# Antibody substitutions against a TehB-like protein

The target is a tellurite resistance methyltransferase TehB-like domain-containing protein from Gammaproteobacteria.

Target sequence: MAEHVESPPAPAQLLEQFLPQLLATVELGEFVDLACGAGQNGLLLAQHGARVCFADRNEEALQRCQTAIERLPTAQQVGIRERVRYWPVDLEVEGENPLAGQSFAAVLVFRYLHRPLIPFLKQTIKPGGLLVYETFTVANRQFGRPNNERFLLQPGELGSWFADWQILHSEELLEQQPVPRAVAQLVARKPG

Starting antibody Fv, with heavy (H:) and light (L:) chains each numbered sequentially: VH: QVQLQQPGAELVKPGASVKVSCKASGYTSTSYKMYWVKQRPGQGLEWIGRIYPLDGVANYNQKFKGKATLTVDKSSSTAYMQLSSLTSEDSAVYYCAISKLLGWNSLDYWGQGTSVTVSS VL: DIVMTQSQKFMSTSVGDRVSVTCKASQNVNSLVAWYQQKPGQSPKALIYSASRRHSGVPDRFTGSGSGTDFTLTISNVQSEDLAEYFCQQDYSTSLTFGAGTKLELK

In silico complex, binder last:
């Protein structure tokens, strides 16, 4: 009888903050929402005219992305359907580059951390392309989940991986509202 | 391999209601969109509605609003279509079907159909 | 609603022939058209999606073509088992609509 239905999450505020810079790169190529979950972040960009790949190993998550698009007004959804694709992919495959053969104008990474992927992220972004990355730091342990070190950034770690890029935004912050969390945020442009 | 099992036939009286089941098996995700389609003898195919089993949300062809009600029981992997206030115009074969291909709304797997006969 | 018109209700053919089933949409539907085969006494079977892409297991003698408003399902080298009714469907709107069907009969 009872169903557990979660409201669709809102797009990340970091994406809205840097939306003008993201939209300026649309002509450079496709965006990817890595480990996209419900797809709210990639959908924001698709609604603004970007070509978006929704990437997740969970096909149910990808079907949720498709459903969100289908619930838009018909005039809006048709254009978006022609600009998006769905990529079932395991980003944590050992010994291989899971992003091989892919080239993106922008990469969106939210609430996801797999350190072996970082060199491949740097490689898959086109020169002049953007990275938008937000995930939890070790300071988040004071607030509960996630608390496993595998999923938590060390202080300064995220920025250090992209120190050779043009940094548009780099912060580590504690937020109390709406839910307490500790995150690192990075927006960076690949040189040249 | 997805299989959709429906009862073969239902005989009902005018003015009554009927509830047609569609049991999914053979793997496995309840996130597949489930569609219902009407076919009268010697006639074409007519979309009735779809339901998203993950959250139970249904969308209907305007023609069938008030006629058809779609529900899902996730614990039994069974979808239901209830047809109300039956008339002879409701006599038809009713199919359930699943759209599986990401990005498309083609009906990839079909049940065998349920023949509903409304007889006075 | 988007009307899908299959102007030929019946088509006669012979084994080995090439036959084309046509479907016209009342408005531009891009390439968002699917095709189904329904043999007597059976449920529909998916053949084509996105105007030209074959479903897995569909013989390559079935080809789909077209975009915009005009769509064609072509069966080359017709076989006796292709005796069936063929329906187009637009996938452009979330309110799906089907053509009325074209019944292929062998001479």
């Amino acid at each position: 009888m009872a169903e557990h239905v979660e409201s669709p999450p809102a797009p990340a505020q970091l994406l809205e903050q840097f939306l003008p810079q993201l939209l300026a790169t649309v002509e450079l190529g496709e965006f990817v929402d890595l480990a996209c979950g419900a797809g709210q972040n990639g959908l924001l960009l698709a609604q603004h005219g970007a070509r978006v790949c929704f990437a997740d190993r969970n096909e149910e998550a990808l079907q949720r992305c498709q459903t969100a698009i289908e619930r838009l007004p018909t005039a809006q959804q048709v254009g978006i359907r022609e600009r998006v694709r769905y990529w079932p992919v395991d980003l944590e495959v050992e010994g291989e580059n899971p992003l091989a053969g892919q080239s993106f104008a922008a990469v969106l990474v939210f609430r996801y951390l797999h350190r072996p992927l970082i060199p491949f992220l740097k490689q898959t972004i086109k020169p002049g392309g953007l990275l938008v990355y937000e995930t939890f730091t070790v300071a988040n342990r004071q607030f509960g989940r996630p608390n496993n070190e595998r999923f938590l950034l060390q202080p300064g770690e995220l920025g250090s991986w992209f120190a050779d890029w043009q940094i548009l935004h780099s912060e580590e912050l504690l937020e109390q509202q709406p839910v307490p969390r500790a995150v690192a945020q990075l927006v960076a442009r690949k040189p040249g | 391999q997805v299989q959709l099992q429906q009862p073969g036939a239902e005989l009902v009286k005018p003015g009554a209601s009927v509830k047609v089941s569609c049991k999914a098996s053979g793997y496995t995700s309840t996130s597949y969109k489930m569609y219902w389609v009407k076919q009268r003898p010697g006639q074409g195919l007519e979309w009735i509605g779809r339901i998203y089993p993950l959250d139970g949300v249904a969308n209907y062809n305007q023609k069938f609003k008030g006629k058809a009600t779609l529900t899902v029981d996730k614990s039994s992997s069974t979808a239901y279509m209830q047809l109300s206030s039956l008339t002879s115009e409701d006599s038809a074969v009713y199919y359930c079907a699943i759209s599986k291909l990401l990005g498309w709304n083609s009906l990839d797997y079909w049940g065998q159909g349920t023949s509903v006969t409304v007889s006075s | 609603d988007i009307v899908m018109t299959q102007s030929q209700k019946f088509m006669s053919t012979s084994v080995g022939d090439r036959v084309s089933v046509t479907c016209k949409a009342s408005q531009n539907v891009n390439s968002l058209v699917a095709w189904y085969q329904q043999k007597p006494g059976q449920s529909p079977k998916a053949l084509i999606y996105s105007a030209s892409r074959r479903h897995s297991g569909v013989p390559d003698r079935f080809t789909g073509s077209g975009s915009g408003t005009d769509f064609t399902l072509t069966i080359s080298n017709v076989q006796s088992e292709d005796l069936a009714e063929y329906f187009c469907q637009q996938d452009y709107s979330t309110s799906l609509t089907f053509g009325a069907g074209t019944k292929l009969e062998l001479k």

Every structure and binding outcome here is predicted rather than measured.

## 1. H:S31H and L:Y92L

True or false: compared with the starting baseline, H:S31H with L:Y92L changes binding very little?

False; predicted binding deteriorates, so neither is kept. In CDR-H1, serine packs against and hydrogen-bonds to target Q63; histidine holds Q63 through a backbone bond and reaches target E59 and E60. In CDR-L3, leucine keeps tyrosine's contact with target V78 and adds T74 and R81. However, CDR-H2 loses contacts with target R64 and R71, including the H:D55 salt bridge, which may outweigh the gains.

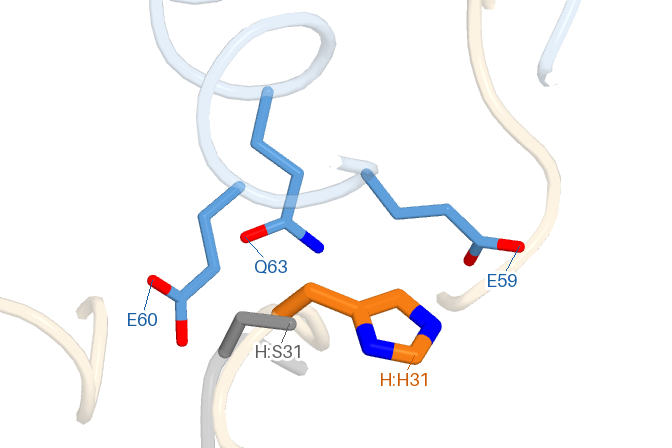
H:S31H near target E59, E60 and Q63, with the old side chain gray and overlaid on the new pose, the new one orange and target residues blue. Only one of the repeated predictions is pictured each time, with dashes for its possible hydrogen bonds; the discussion ignores those that don't recur across predictions.

## 2. H:G56I and H:G103S

How do H:G56I and H:G103S affect affinity?

Predicted affinity falls sharply, and the baseline stands. H:G56 in CDR-H2 has no lasting target contact, while H:G103 in CDR-H3 makes a backbone hydrogen bond to target Q66. Either loop may need glycine's flexibility, but the mutant cannot be placed reliably on the target.

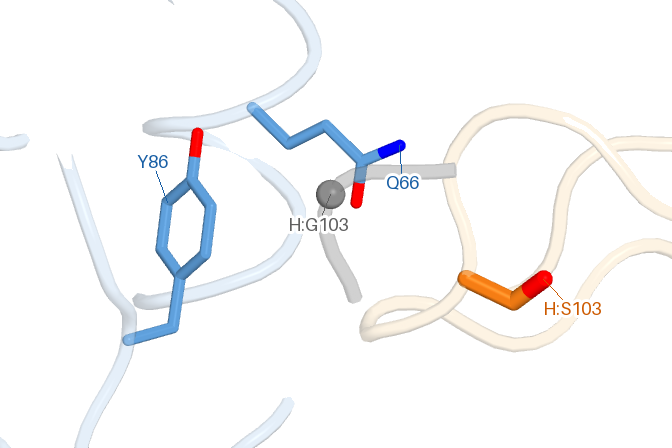
H:G103S laid onto the baseline's pose, near target Q66 and Y86.

## 3. H:S31T and H:V57A

Is H:S31T with H:V57A likely to strengthen binding?

No, it probably weakens it greatly, and both are dropped. Threonine adds a methyl group where serine meets target Q63, and alanine trims the CDR-H2 valine resting against target R71. Crowding or lost packing could be responsible, though no dependable pose shows which.

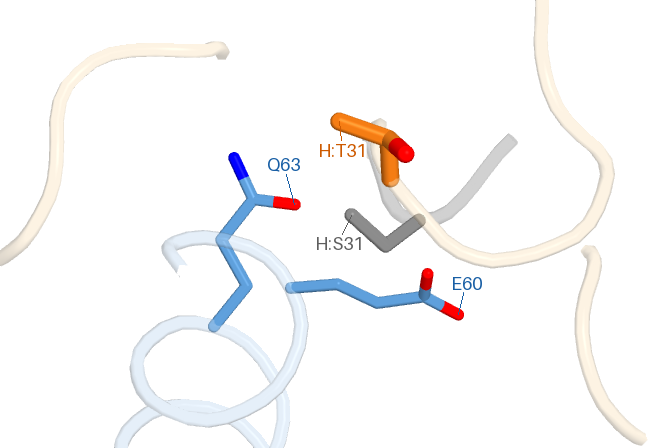
H:S31T beside target E60 and Q63.

## 4. H:K33E and H:G103R

Could you tell me whether H:K33E and H:G103R make this a weaker binder?

Yes, a far weaker one in the prediction, so the baseline stays. H:K33 in CDR-H1 forms a salt bridge with target E70, which glutamate would be expected to repel. Arginine adds bulk where glycine bonds to target Q66. The mutant's placement is uncertain, so either explanation is an inference.

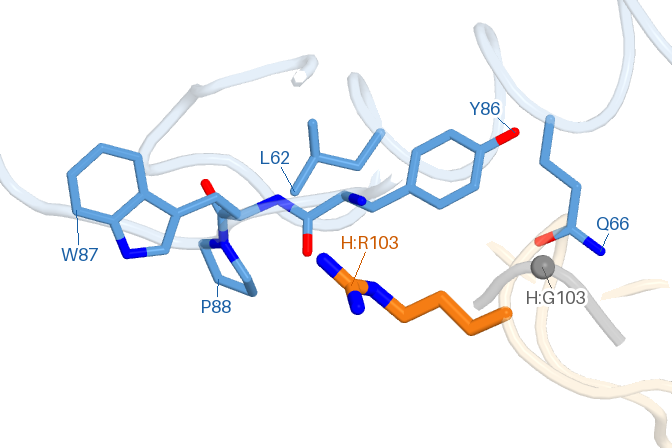
H:G103R laid onto the baseline's pose, near target L62, Q66 and Y86.

## 5. H:V57L and H:G103L

What do H:V57L and H:G103L do to binding?

They severely impair modelled binding and are discarded. One leucine lengthens the side chain against target R71; the other replaces the glycine at target Q66. No convincing pose emerges. Small polar, charged and hydrophobic replacements of H:G103 have now all fared badly, suggesting a need for glycine, although none is tested alone.

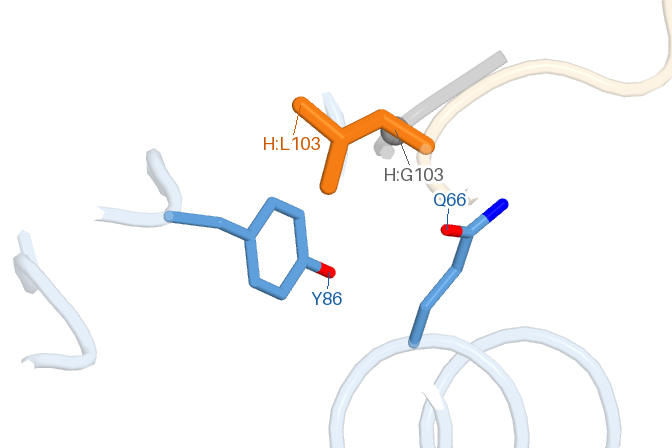
H:G103L laid onto the baseline's pose, near target Q66 and Y86.

## 6. H:L101I and L:L32I

True or false: H:L101I with L:L32I leaves binding close to the baseline's?

False; predicted binding deteriorates markedly, and the pair is dropped. H:L101 in CDR-H3 only grazes target Q66, as L:L32 in CDR-L1 does target R81. Such faint contacts do not explain the loss, and the mutant has no clear pose. Isoleucine's branch near the backbone might disturb either loop.

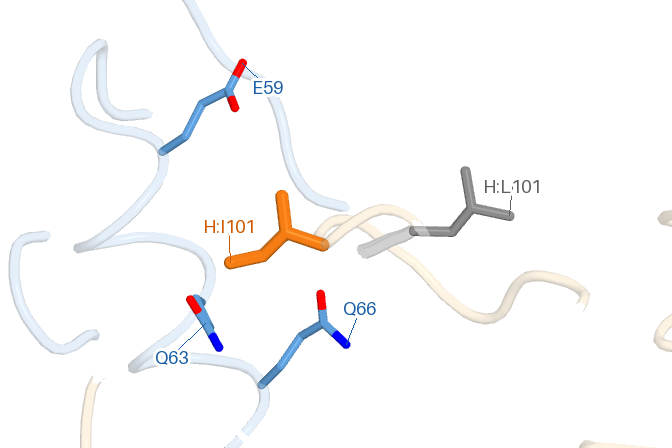
H:L101I beside target E59, Q63 and Q66.

## 7. H:W104R and L:Y92F

What effect do H:W104R and L:Y92F have on affinity?

Computed affinity decreases steeply, so neither carries forward. H:W104 in CDR-H3 brushes target Q66 and R81, and an arginine there could repel R81. Phenylalanine keeps the ring that meets target V78 but lacks the hydroxyl. With no trustworthy pose, the cause stays open.

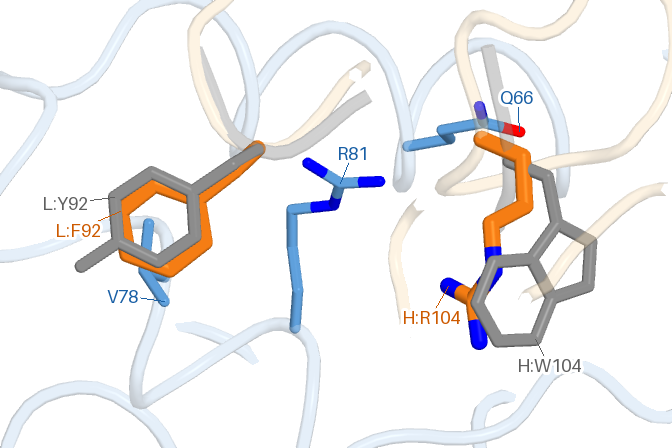
L:Y92F and H:W104R laid onto the baseline's pose, near target Q66, V78 and R81.

## 8. H:S29F and L:N30L

Are H:S29F and L:N30L likely to tighten binding?

No, they are predicted to weaken it greatly, and the baseline remains. H:S29 in CDR-H1 lightly touches target E60 and Q63, while L:N30 in CDR-L1 hydrogen-bonds to target E82. The mutant's pose is unresolved, but greasy side chains that cannot donate hydrogen bonds plausibly suit these acidic patches poorly.

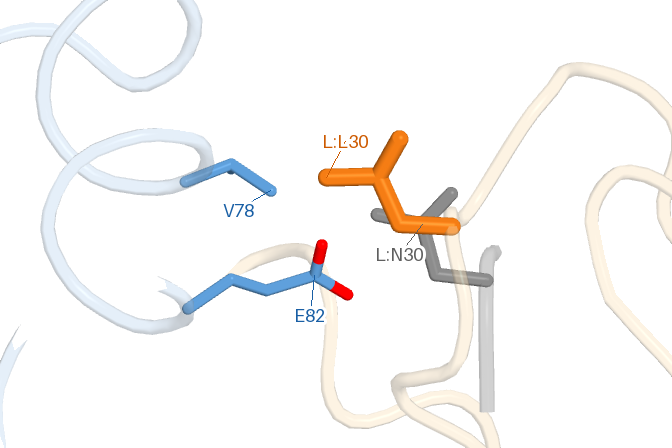
L:N30L beside target V78 and E82.

## 9. H:S29K and L:Y92R

Might H:S29K and L:Y92R make this a weaker binder?

Yes, weaker by prediction, so both are set aside. Lysine turns serine's marginal contact into a salt bridge with target E59. Arginine stays against target V78 and adds a backbone hydrogen bond to target R81. These apparent gains do not account for the decline.

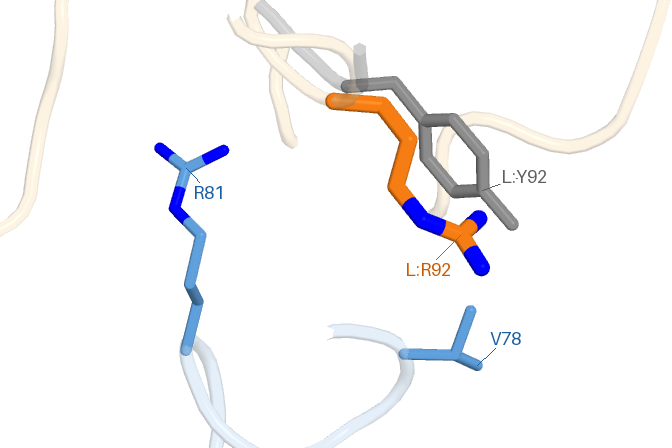
L:Y92R beside target V78 and R81.

## 10. H:S31Y and H:Y52H

What happens to binding with H:S31Y and H:Y52H?

Predicted binding is badly impaired, and the baseline is retained. Tyrosine is much larger than the serine at target Q63. In CDR-H2, H:Y52 lies against target T67 and hydrogen-bonds to target E70, a span that the shorter histidine may not cover. No reliable pose separates these possibilities.

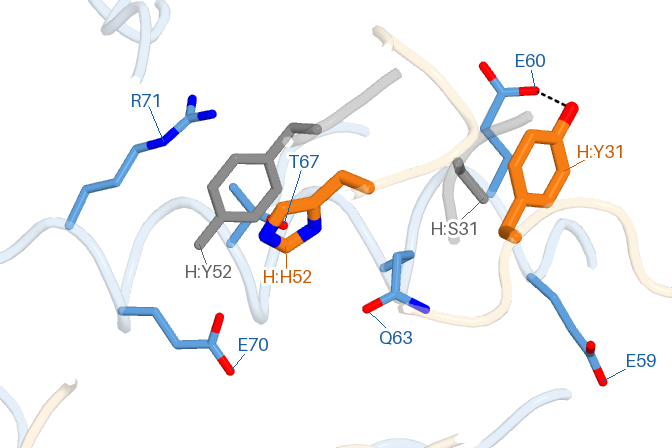
H:Y52H and H:S31Y among target E59, E60, Q63, T67, E70 and R71.

## 11. H:Y52K and H:L101I

True or false: relative to the baseline, H:Y52K with H:L101I makes little difference?

False; modelled binding deteriorates drastically, and neither is kept. Lysine could pair with target E70, but it removes the ring against target T67 and brings positive charge near target R71. H:L101I, next to target Q66, also appears in mutant 6 and could contribute. The binding pose is again uncertain.

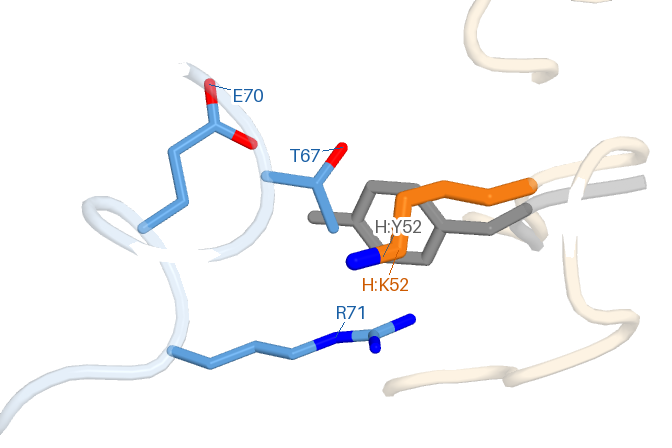
H:Y52K laid onto the baseline's pose, near target T67, E70 and R71.

## 12. H:L54D and L:L32Y

How does affinity respond to H:L54D and L:L32Y?

Predicted affinity increases, and this mutant becomes the baseline. In CDR-H2, leucine merely rests against target R64, whereas aspartate forms a salt bridge with it. In CDR-L1, tyrosine turns a glancing contact with target R81 into packing against R81 and E82, plus a hydrogen bond to E82. Both seem suited to their charged neighbours, but their contributions cannot be separated.

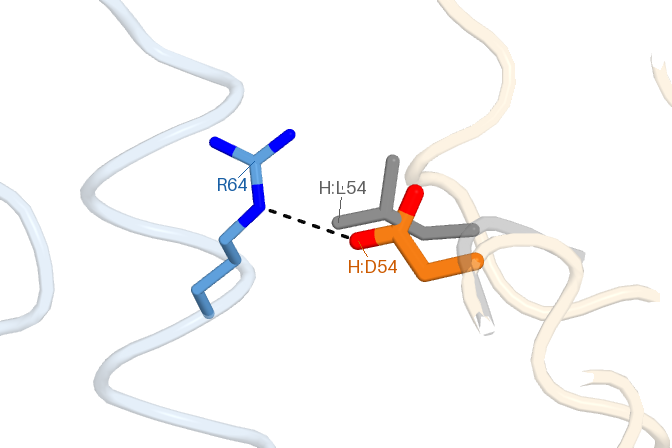
H:L54D beside target R64.

## 13. H:G56D and L:D91W

Is H:G56D with L:D91W likely to improve binding?

No, it probably weakens it, so mutant 12 remains the baseline. H:D56, like the glycine, finds no steady target partner. In CDR-L3, tryptophan keeps the backbone hydrogen bond to target R81 but forfeits aspartate's salt bridge, a plausible cause. CDR-H3 also trades contacts, gaining packing on target Q66 and I69 and a backbone bond to Q63 while losing backbone bonds to Q66 and R81.

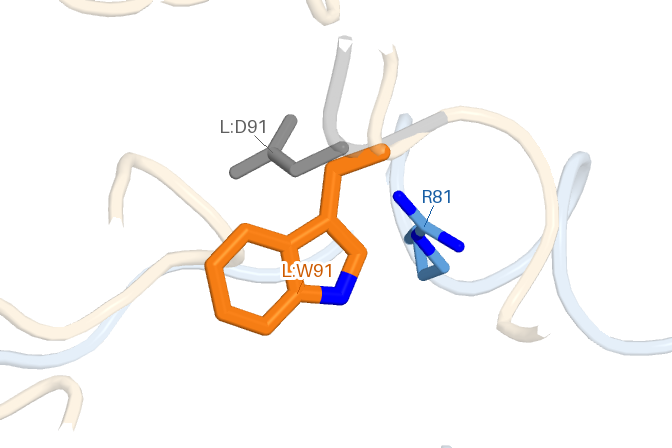
L:D91W beside target R81.

## 14. H:Y32R and H:K33P

Can you say whether H:Y32R and H:K33P make this a weaker binder?

Not weaker; it is predicted to be stronger, and both are kept. In CDR-H1, arginine packs against target Q63, which the baseline's tyrosine only skims. Proline gives up lysine's salt bridge with target E70. The pose shifts: H:Y35 replaces H:Y52 in hydrogen-bonding to E70, H:S31 gains bonds to target E60 and T67, and H:G103 loses one to target R81. The benefit may come from this overall reseating, and neither substitution can be credited alone.

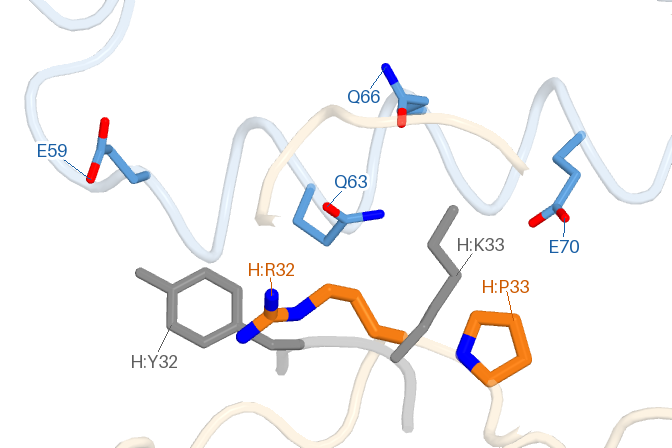
H:K33P and H:Y32R near target E59, Q63, Q66 and E70.

## What does this target want from a binder?

The best design is mutant 14, carrying H:Y32R, H:K33P, H:L54D and L:L32Y. It is predicted to bind far better than the start, through a confidently modelled interface.

Final sequence: VH: QVQLQQPGAELVKPGASVKVSCKASGYTSTSRPMYWVKQRPGQGLEWIGRIYPDDGVANYNQKFKGKATLTVDKSSSTAYMQLSSLTSEDSAVYYCAISKLLGWNSLDYWGQGTSVTVSS VL: DIVMTQSQKFMSTSVGDRVSVTCKASQNVNSYVAWYQQKPGQSPKALIYSASRRHSGVPDRFTGSGSGTDFTLTISNVQSEDLAEYFCQQDYSTSLTFGAGTKLELK

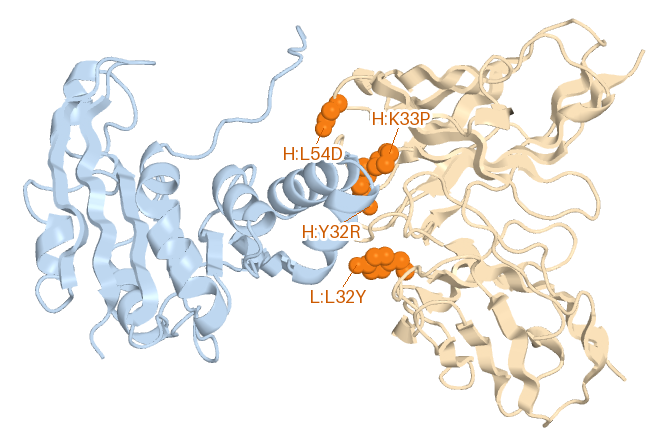
The final complex, with the target pale blue, the binder pale orange and side chains that differ from the start as orange spheres.

The predictions favor a hydrophobic CDR-H3 against this largely helical site. H:L101 meets target E59 and Q63, H:L102 reaches target L62 and Y86, H:G103 bonds to target Q66, and H:W104 covers target I69, Q77 and R81.

Around that core, they favor acids facing arginines: H:D55 at target R71 and L:D91 at target R81. H:D54 is retained, although its salt bridge with target R64 is not among the final contacts. Target glutamates take neutral hydrogen-bond donors: H:S29 and H:S31 at E60, H:Y35 and H:N105 at E70, and L:N30 and L:Y32 at E82. Tyrosines supply packing, H:Y52 on target T67 and R71, and L:Y92 on target T74 and V78.

The predictions disfavor enlarging H:S29 or H:S31, replacing H:G103, removing the charge of L:D91, and altering H:Y52, H:L101, H:W104 or L:Y92. Each caution is tentative, because every substitution is tested with a partner.